The target was heme-binding protein.

Target sequence: MATLNLAEAEAILGGSKAKMVELGVKMSISVVDPRGDLITMCKMDGAPWRPPAVSRAKAVASASFEVASGALTDNSQAPIFRAFMAMEGGHMIPGQGALPVFRDGEIIGAVGGSGGTAQEDEDCARAGIEAAGFSASR

Starting nanobody, numbered sequentially rather than by an antibody scheme: EVQLVESGGGLVQPGRSLTLSCAASGFTIRDYAMGWYRQAPGKQRELVAAIASRLIYYADSVKGRFTISRDNAKNSIYLQMNSLRPEDTALYYCAADEIAGTESYTYWGQGTQVTVSS

Predicted starting complex, target first:
């Protein structure tokens, strides 16, 4: 299985942190592999309580379904999606803020943000992905 | 036109196996969460197994006996049912929910009957 390595994940974090500075927001960013295992994360000084866990859970959702975590919002109550969420025991959150990471059309991980507005969370994830030379869409 | 067509049901003895198939048309199953539900007479419909991207779910009652699989090239999902029991007797439905859908809507097949009896 292709996956982000640590150097690539750190490059993503760097781009996301630059975007956080630009937007003036203090957030957490998590980078996970395609299985949802955490590669690296950061919590900015002064970020709100609980964003590290939420940023990771959104990233897990994006890695798992290979879509933006915000795209799962409208269907999250269907029995099939409720079954998947229950199976993950709260480690997967279907809400805006995370994006999948693709290299040449293959999922290699995901990036999730938490602590800003939902759009700010996603914008920081996108900035990190693009700064590292990857795509948030297949 | 979206269609889900189940096949492979039948009458079998306890302990035997069946494979159900669901052929989808009108959409690409890669973009959907696909599932098998069943409904026994007088009971509520229950989700038995589901597959979406790399996620797989099984109900506790079938875990270890049933296997869901997907063939994107054939736009089909399958349910391998081993060690069948009388309580597995039900109408089995294929279902699909768009992963990135803008509305909550489930597409259903017509169902295929599985009867497990001596």
């Amino acid at each position: 299985m292709a996956t982000l390595n640590l150097a690539e994940a750190e490059a993503i974090l760097g781009g996301s942190k630059a975007k956080m500075v630009e937007l003036g927001v203090k957030m957490s960013i998590s980078v996970v592999d395609p299985r949802g295992d955490l590669i690296t994360m950061c919590k900015m000084d002064g970020a709100p309580w609980r964003p590290p866990a939420v940023s990771r859970a959104k990233a897990v959702a994006s890695a798992s379904f290979e879509v933006a975590s915000g795209a799962l919002t409208d269907n999250s109550q269907a029995p099939i999606f409720r079954a998947f969420m229950a199976m993950e025991g709260g480690h997967m959150i279907p809400g805006q803020g995370a994006l999948p990471v693709f290299r040449d059309g293959e999922i290699i991980g995901a990036v999730g943000g938490s602590g800003g507005t939902a759009q700010e969370d996603e914008d920081c994830a996108r900035a990190g992905i693009e700064a590292a030379g990857f795509s948030a869409s297949r | 036109e979206v269609q889900l067509v189940e096949s492979g049901g039948g009458l079998v003895q306890p302990g035997r196996s069946l494979t159900l198939s669901c052929a989808a048309s009108g959409f690409t199953i890669r973009d959907y969460a696909m599932g098998w539900y069943r409904q026994a007479p007088g009971k509520q419909r229950e989700l038995v197994a589901a597959i979406a991207s790399r996620l797989i779910y099984y109900a506790d009652s079938v875990k270890g006996r049933f296997t869901i699989s997907r063939d994107n090239a054939k736009n089909s999902i399958y349910l391998q049912m081993n060690s069948l029991r009388p309580e597995d007797t039900a109408l089995y439905y294929c279902a699909a929910d768009e992963i990135a859908g803008t509305e909550s809507y489930t597409y259903w097949g017509q169902g295929t009957q599985v009867t497990v009896s001596s």

Every structure here was predicted, and every binding outcome was computed from those structures, not measured.

Step 1. Under p.Gly101Ala, the predicted affinity of the nanobody moved upward. This CDR3 position only grazed the target's Ala71, Asp74 and Asn75, with either residue in place, so the contacts did not explain the gain. Alanine allows a backbone less freedom than glycine and may have steadied the loop. The variant became the running best.

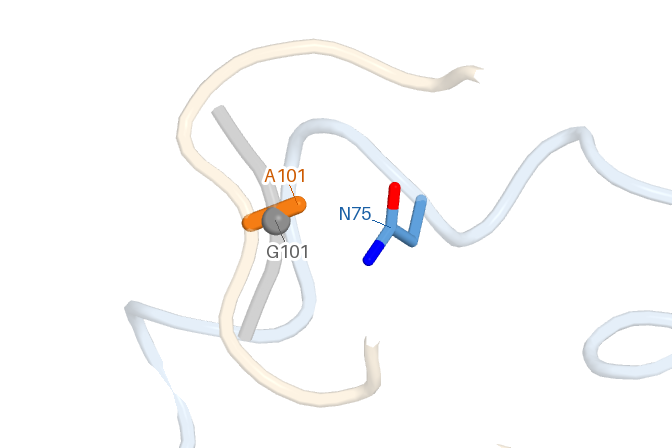
The p.Gly101Ala site beside target Asn75, with the old side chain in gray, the new one in orange and the target in blue. These views use one predicted model apiece and draw its polar contacts as dashes; the description keeps to bonds found in a majority of the models.

Step 2. The CDR1 mutation p.Gly35Leu was predicted to be strongly unfavorable. Leucine rested against target Ile80, which glycine had hardly reached, and binder Leu55 picked up a contact with target Glu88. However, binder Ala33 and Leu47 both lost their hold on Ile80, and binder Ala50 came away from target Phe84. The added bulk seemed to disrupt hydrophobic packing that its neighbors already supplied. Gly35 stayed.

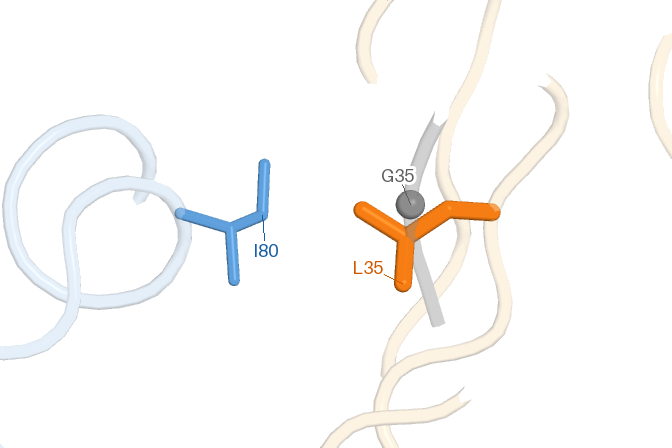
The p.Gly35Leu site with target Ile80.

Step 3. In the modelled complex, p.Ser53Gly/p.Glu103Thr was a roughly affinity-neutral change. In CDR2, Ser53 had touched target Phe65 and hydrogen-bonded to target Glu66 and the Ser64 backbone, whereas glycine merely brushed the surface. Binder Arg54 lost its salt bridge to Glu66 and its bond to the target's Ala63 backbone, but gained a backbone-to-backbone bond with Ser64, while binder Leu55 reached target Met92. In CDR3, Thr103 gave up the glutamate's faint contact with target Asp74. Gains and losses may have cancelled, and neither mutation was kept.

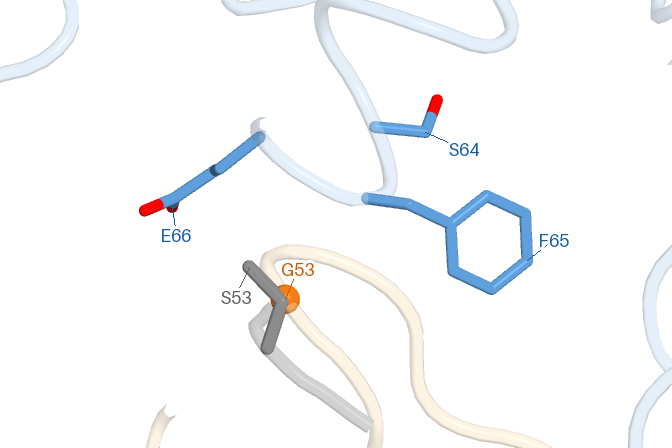
The p.Ser53Gly site with target Ser64, Phe65 and Glu66.

Step 4. Predicted engagement of the target by the p.Arg54Val variant waned. The CDR2 arginine had lain against target Pro34, hydrogen-bonded to the backbones of target Pro34 and Ala63, and formed a salt bridge with target Glu66. Valine, short and without charge or side-chain donors, only skimmed the target at Pro34 and Ser64. Loss of that polar network was the likely cost, and Arg54 was retained.

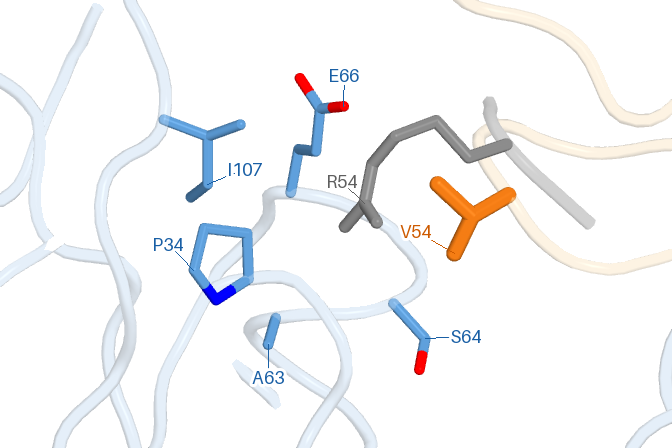
The p.Arg54Val site among target Pro34, Ala63, Ser64, Glu66 and Ile107.

Step 5. When the binder took on p.Tyr57Phe, the result was essentially no change in predicted binding. Either ring at this CDR2 position lay against Ala83, Phe84 and Met87 on a target helix. This suggested that the ring did the work on the nonpolar patch and the hydroxyl added little. The running best kept Tyr57.

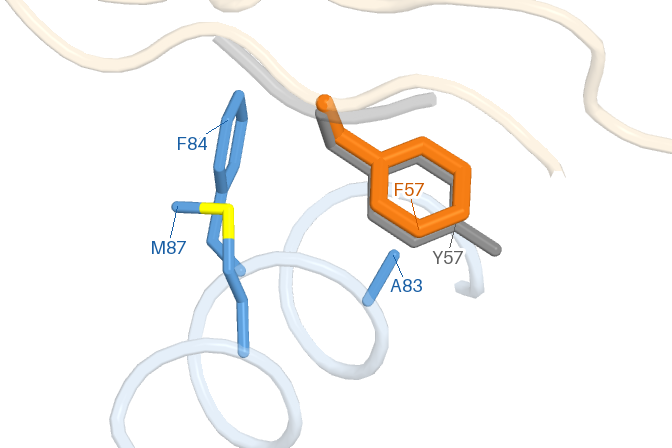
The p.Tyr57Phe site with target Ala83, Phe84 and Met87.

Step 6. Under p.Asp97Trp, computed affinity fell steeply. The CDR3 aspartate had contacted target Ile80 and Phe81, and tryptophan kept only Ile80. The effect spread to CDR2, where Ala50 parted from target Phe84 and Arg54 lost its bond to the target's Ala63 backbone. Although the target surface here was hydrophobic, the indole was probably too large to fit without shifting the nanobody. The mutation was dropped.

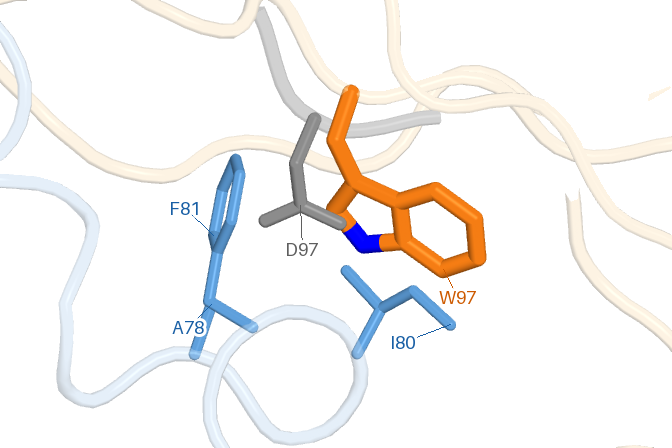
The p.Asp97Trp site with target Ala78, Ile80 and Phe81.

Step 7. The pair p.Ser53Lys/p.Ala100Trp had no appreciable effect on predicted binding. Lys53 exchanged the serine's hydrogen bonds for a salt bridge with target Glu66 and lay along target Ser64, Phe65 and Glu66. It also brought a positive charge close to target Arg138, and binder Arg54 lost its bond to the target's Ala63 backbone, which may have offset the new bridge. In CDR3, Trp100 stayed as marginal to target Val67, Ala71 and Asn75 as alanine had been. Neither mutation was carried forward.

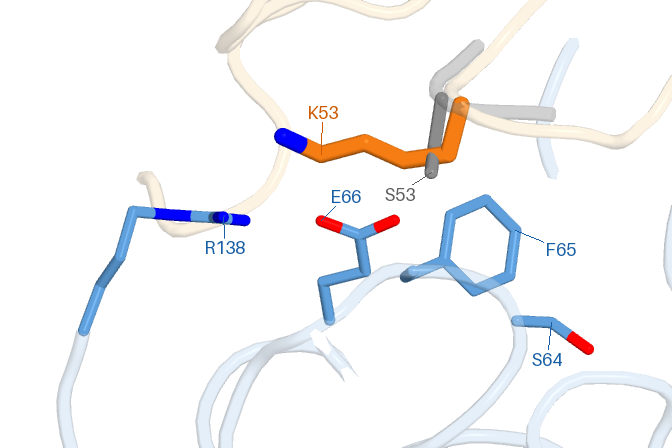
The p.Ser53Lys site with target Ser64, Phe65, Glu66 and Arg138.

Step 8. For the binder in complex with the target, p.Ser53Leu was predicted to be an affinity-enhancing change. Leucine surrendered the hydrogen bonds to target Ser64 and Glu66 and settled against target Phe65 and Glu66, while binder Leu55 gained contact with target Met92. Hydrogen bonds at an interface must compete with water, so covering this surface with an uncharged, nonpolar side chain may have been worth more. Leu53 joined Ala101 in the running best.

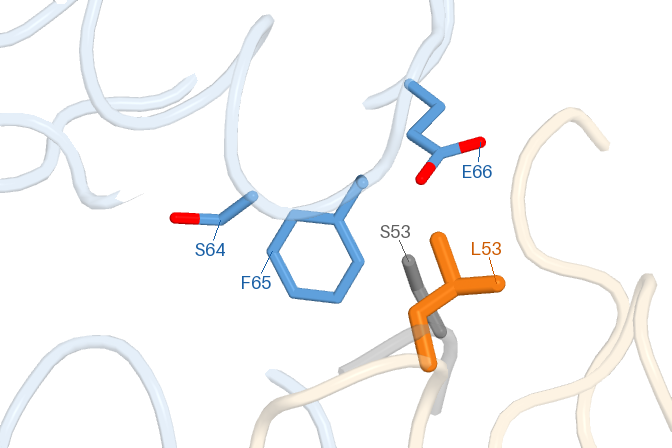
The p.Ser53Leu site with target Ser64, Phe65 and Glu66.

Step 9. Modelled engagement of the target by the p.Asp97Ile/p.Ala100Gly variant intensified. Ile97 contacted target Phe81 as aspartate had, but without placing a charge against the ring. Gly100 made a backbone hydrogen bond to target Asn75, which alanine had only grazed, and binder Ser104 gained a hydrogen bond to Asn75 and a contact with target Asp74. In exchange, binder Ala33 left target Ile80, and binder Ile99 lost both its backbone bond to Asn75 and its contact with Phe81.

A better nonpolar match at position 97 and a resettled CDR3 were both plausible causes, but the two mutations arrived together and neither could be credited alone. Both entered the running best.

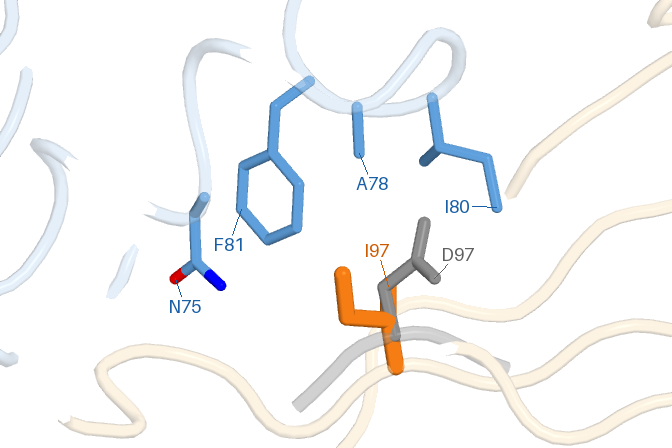
The p.Asp97Ile site with target Asn75, Ala78, Ile80 and Phe81.

Step 10. When the binder took on the reversion p.Leu53Ser, the result was a loss in predicted binding strength. Serine recovered its hydrogen bonds to target Glu66 and the Ser64 backbone, but the leucine's packing against target Phe65 and Glu66 disappeared, as did a salt bridge from binder Arg30 to Glu66. This agreed with step 8, now with a different CDR3: packing appeared to count for more here than the serine's bonds. Leu53 stayed.

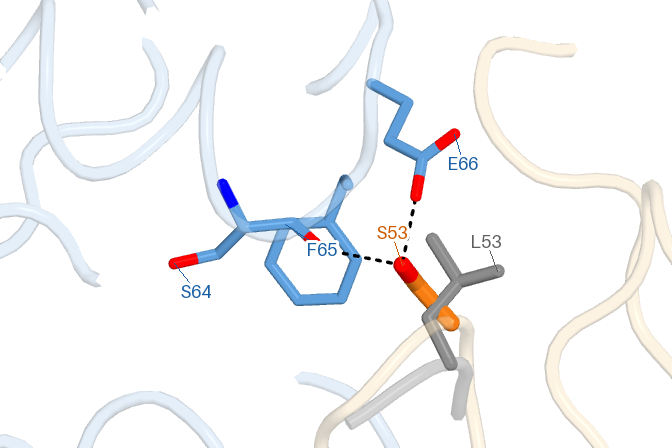
The p.Leu53Ser site with target Ser64, Phe65 and Glu66.

Step 11. Under p.Thr102Asn, predicted affinity hardly moved. Threonine and asparagine each made only glancing contact with target Asp74, consistent with a CDR3 position on the rim of the interface, where one small polar residue could stand in for another. The running best was unchanged.

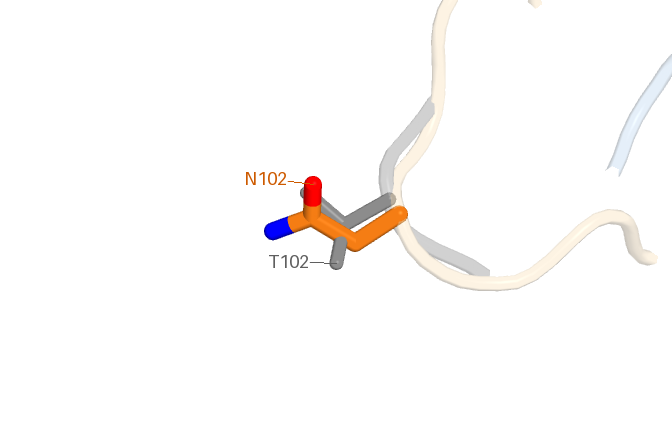
The p.Thr102Asn site, with no target residue near enough to be drawn.

Step 12. The mutation p.Ile99Phe was computed to be unfavorable. Ile99, in CDR3, had sat against target Phe65 and Val67. Phenylalanine kept Phe65 and reached target Phe81, but let go of Val67. Both side chains were hydrophobic, so the difference probably lay in shape, with the branched chain fitting this spot better than a flat ring. Ile99 was retained.

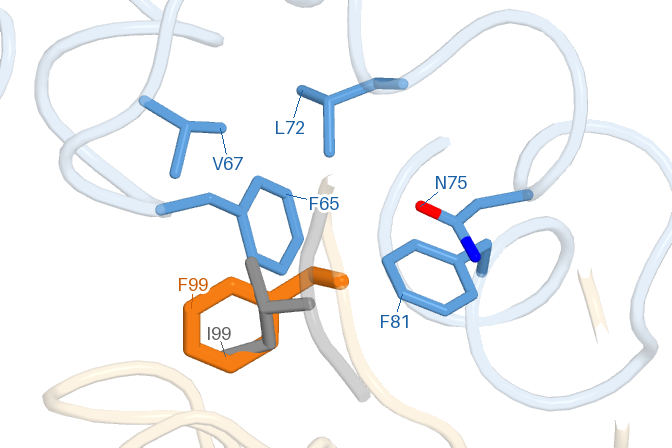
The p.Ile99Phe site among target Phe65, Val67, Leu72, Asn75 and Phe81.

Step 13. In the predicted complex, p.Gly100His was an affinity-reducing change. Histidine leaned on target Val67, but the backbone bond from position 100 to target Asn75 was lost. Binder Ile99 regained its own backbone bond to Asn75 and binder Ser104 pressed against that residue, without making up the difference. Glycine may have permitted a more favorable path for the loop. Size alone was a doubtful explanation, since tryptophan had replaced alanine without net cost in the paired change of step 7. Gly100 stayed.

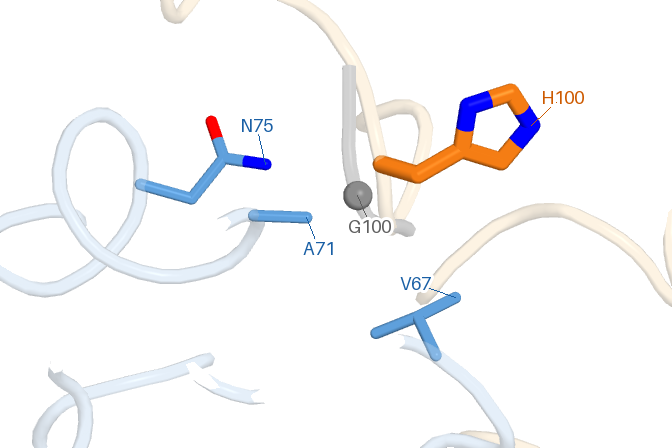
The p.Gly100His site with target Val67, Ala71 and Asn75.

Step 14. Predicted engagement of the target by the p.Arg30Lys variant persisted about unchanged. The CDR1 arginine had formed a salt bridge with target Glu66 while sitting near the like charge of target Arg138. Lysine made no lasting contact, so an attraction and a repulsion were removed together and may have balanced. The running best kept Arg30.

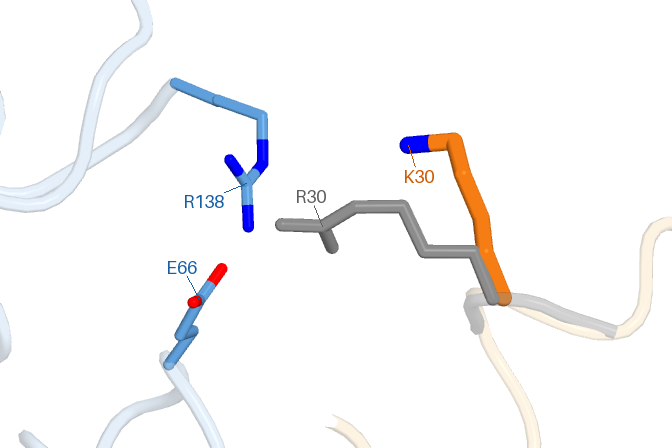
The p.Arg30Lys site with target Glu66 and Arg138.

Step 15. When the binder took on p.Leu55Arg, the result was little change in computed binding. Leu55, in CDR2, had nestled against target Ser64, Phe65 and Phe84. Arginine held on to Ser64 and Phe84 and lost Phe65, while adding a hydrogen bond to Ser64 and a salt bridge with target Glu88. Its aliphatic stem apparently replaced part of the leucine's packing, and the polar gains seemed only to cover the remainder. Leu55 was left in place.

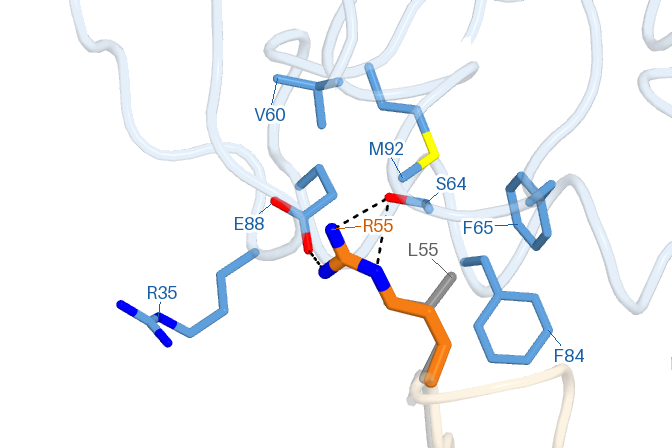
The p.Leu55Arg site with nearby target residues, including Ser64, Phe65, Phe84 and Glu88.

Step 16. The mutation p.Thr102Ser had no clear effect on predicted binding. Serine, like threonine, just brushed target Asp74. Together with step 11, this suggested that the choice among small polar side chains mattered little at this position. The mutation was not kept.

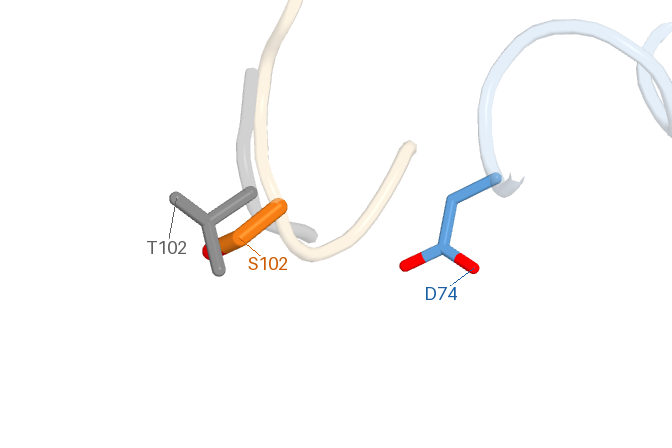
The p.Thr102Ser site with target Asp74.

The best design overall was the one reached in step 9, carrying p.Ser53Leu/p.Asp97Ile/p.Ala100Gly/p.Gly101Ala. It was predicted to bind far better than the starting nanobody, and its interface was modelled with confidence.

Final sequence: EVQLVESGGGLVQPGRSLTLSCAASGFTIRDYAMGWYRQAPGKQRELVAAIALRLIYYADSVKGRFTISRDNAKNSIYLQMNSLRPEDTALYYCAAIEIGATESYTYWGQGTQVTVSS

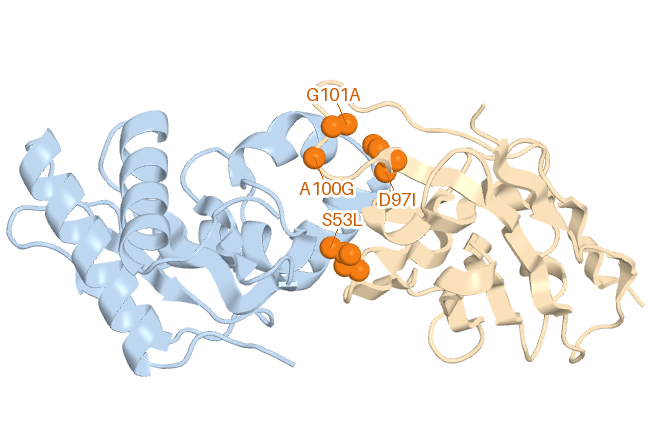
The whole final complex, with the target in pale blue, the binder in pale orange and the side chains that differ from the start as orange spheres.

Taken together, the predictions favored close nonpolar coverage of the target's Phe65, Ile80, Phe81 and Phe84. On the binder, this meant medium-sized aliphatic side chains: Leu53 against Phe65, Ile99 against Phe65 and target Val67, and Ile97 against Phe81, though Ile97 was only tested together with Gly100. Binder Ala33, Tyr37, Leu47, Ala50, Ala52, Leu55 and Tyr57 completed the cover. Phenylalanine served about equally well at binder position 57, as did arginine at 55.

Around that core, the predictions favored two polar anchors. One was the long, positively charged binder Arg54, which reached target Glu66 and the backbones of target Pro34 and Ala63. The other was a CDR3 carrying Gly100 and Ala101, which held target Asn75 through Ser104 and the backbones of Glu98 and Gly100. Binder positions 30 and 102 tolerated the conservative changes tried.

The predictions most strongly disfavored excess bulk next to target Ile80, as with leucine at binder position 35 or tryptophan at 97, both of which cost contacts elsewhere. They also argued against valine at 54, serine in place of leucine at 53, phenylalanine at 99 and histidine in place of glycine at 100.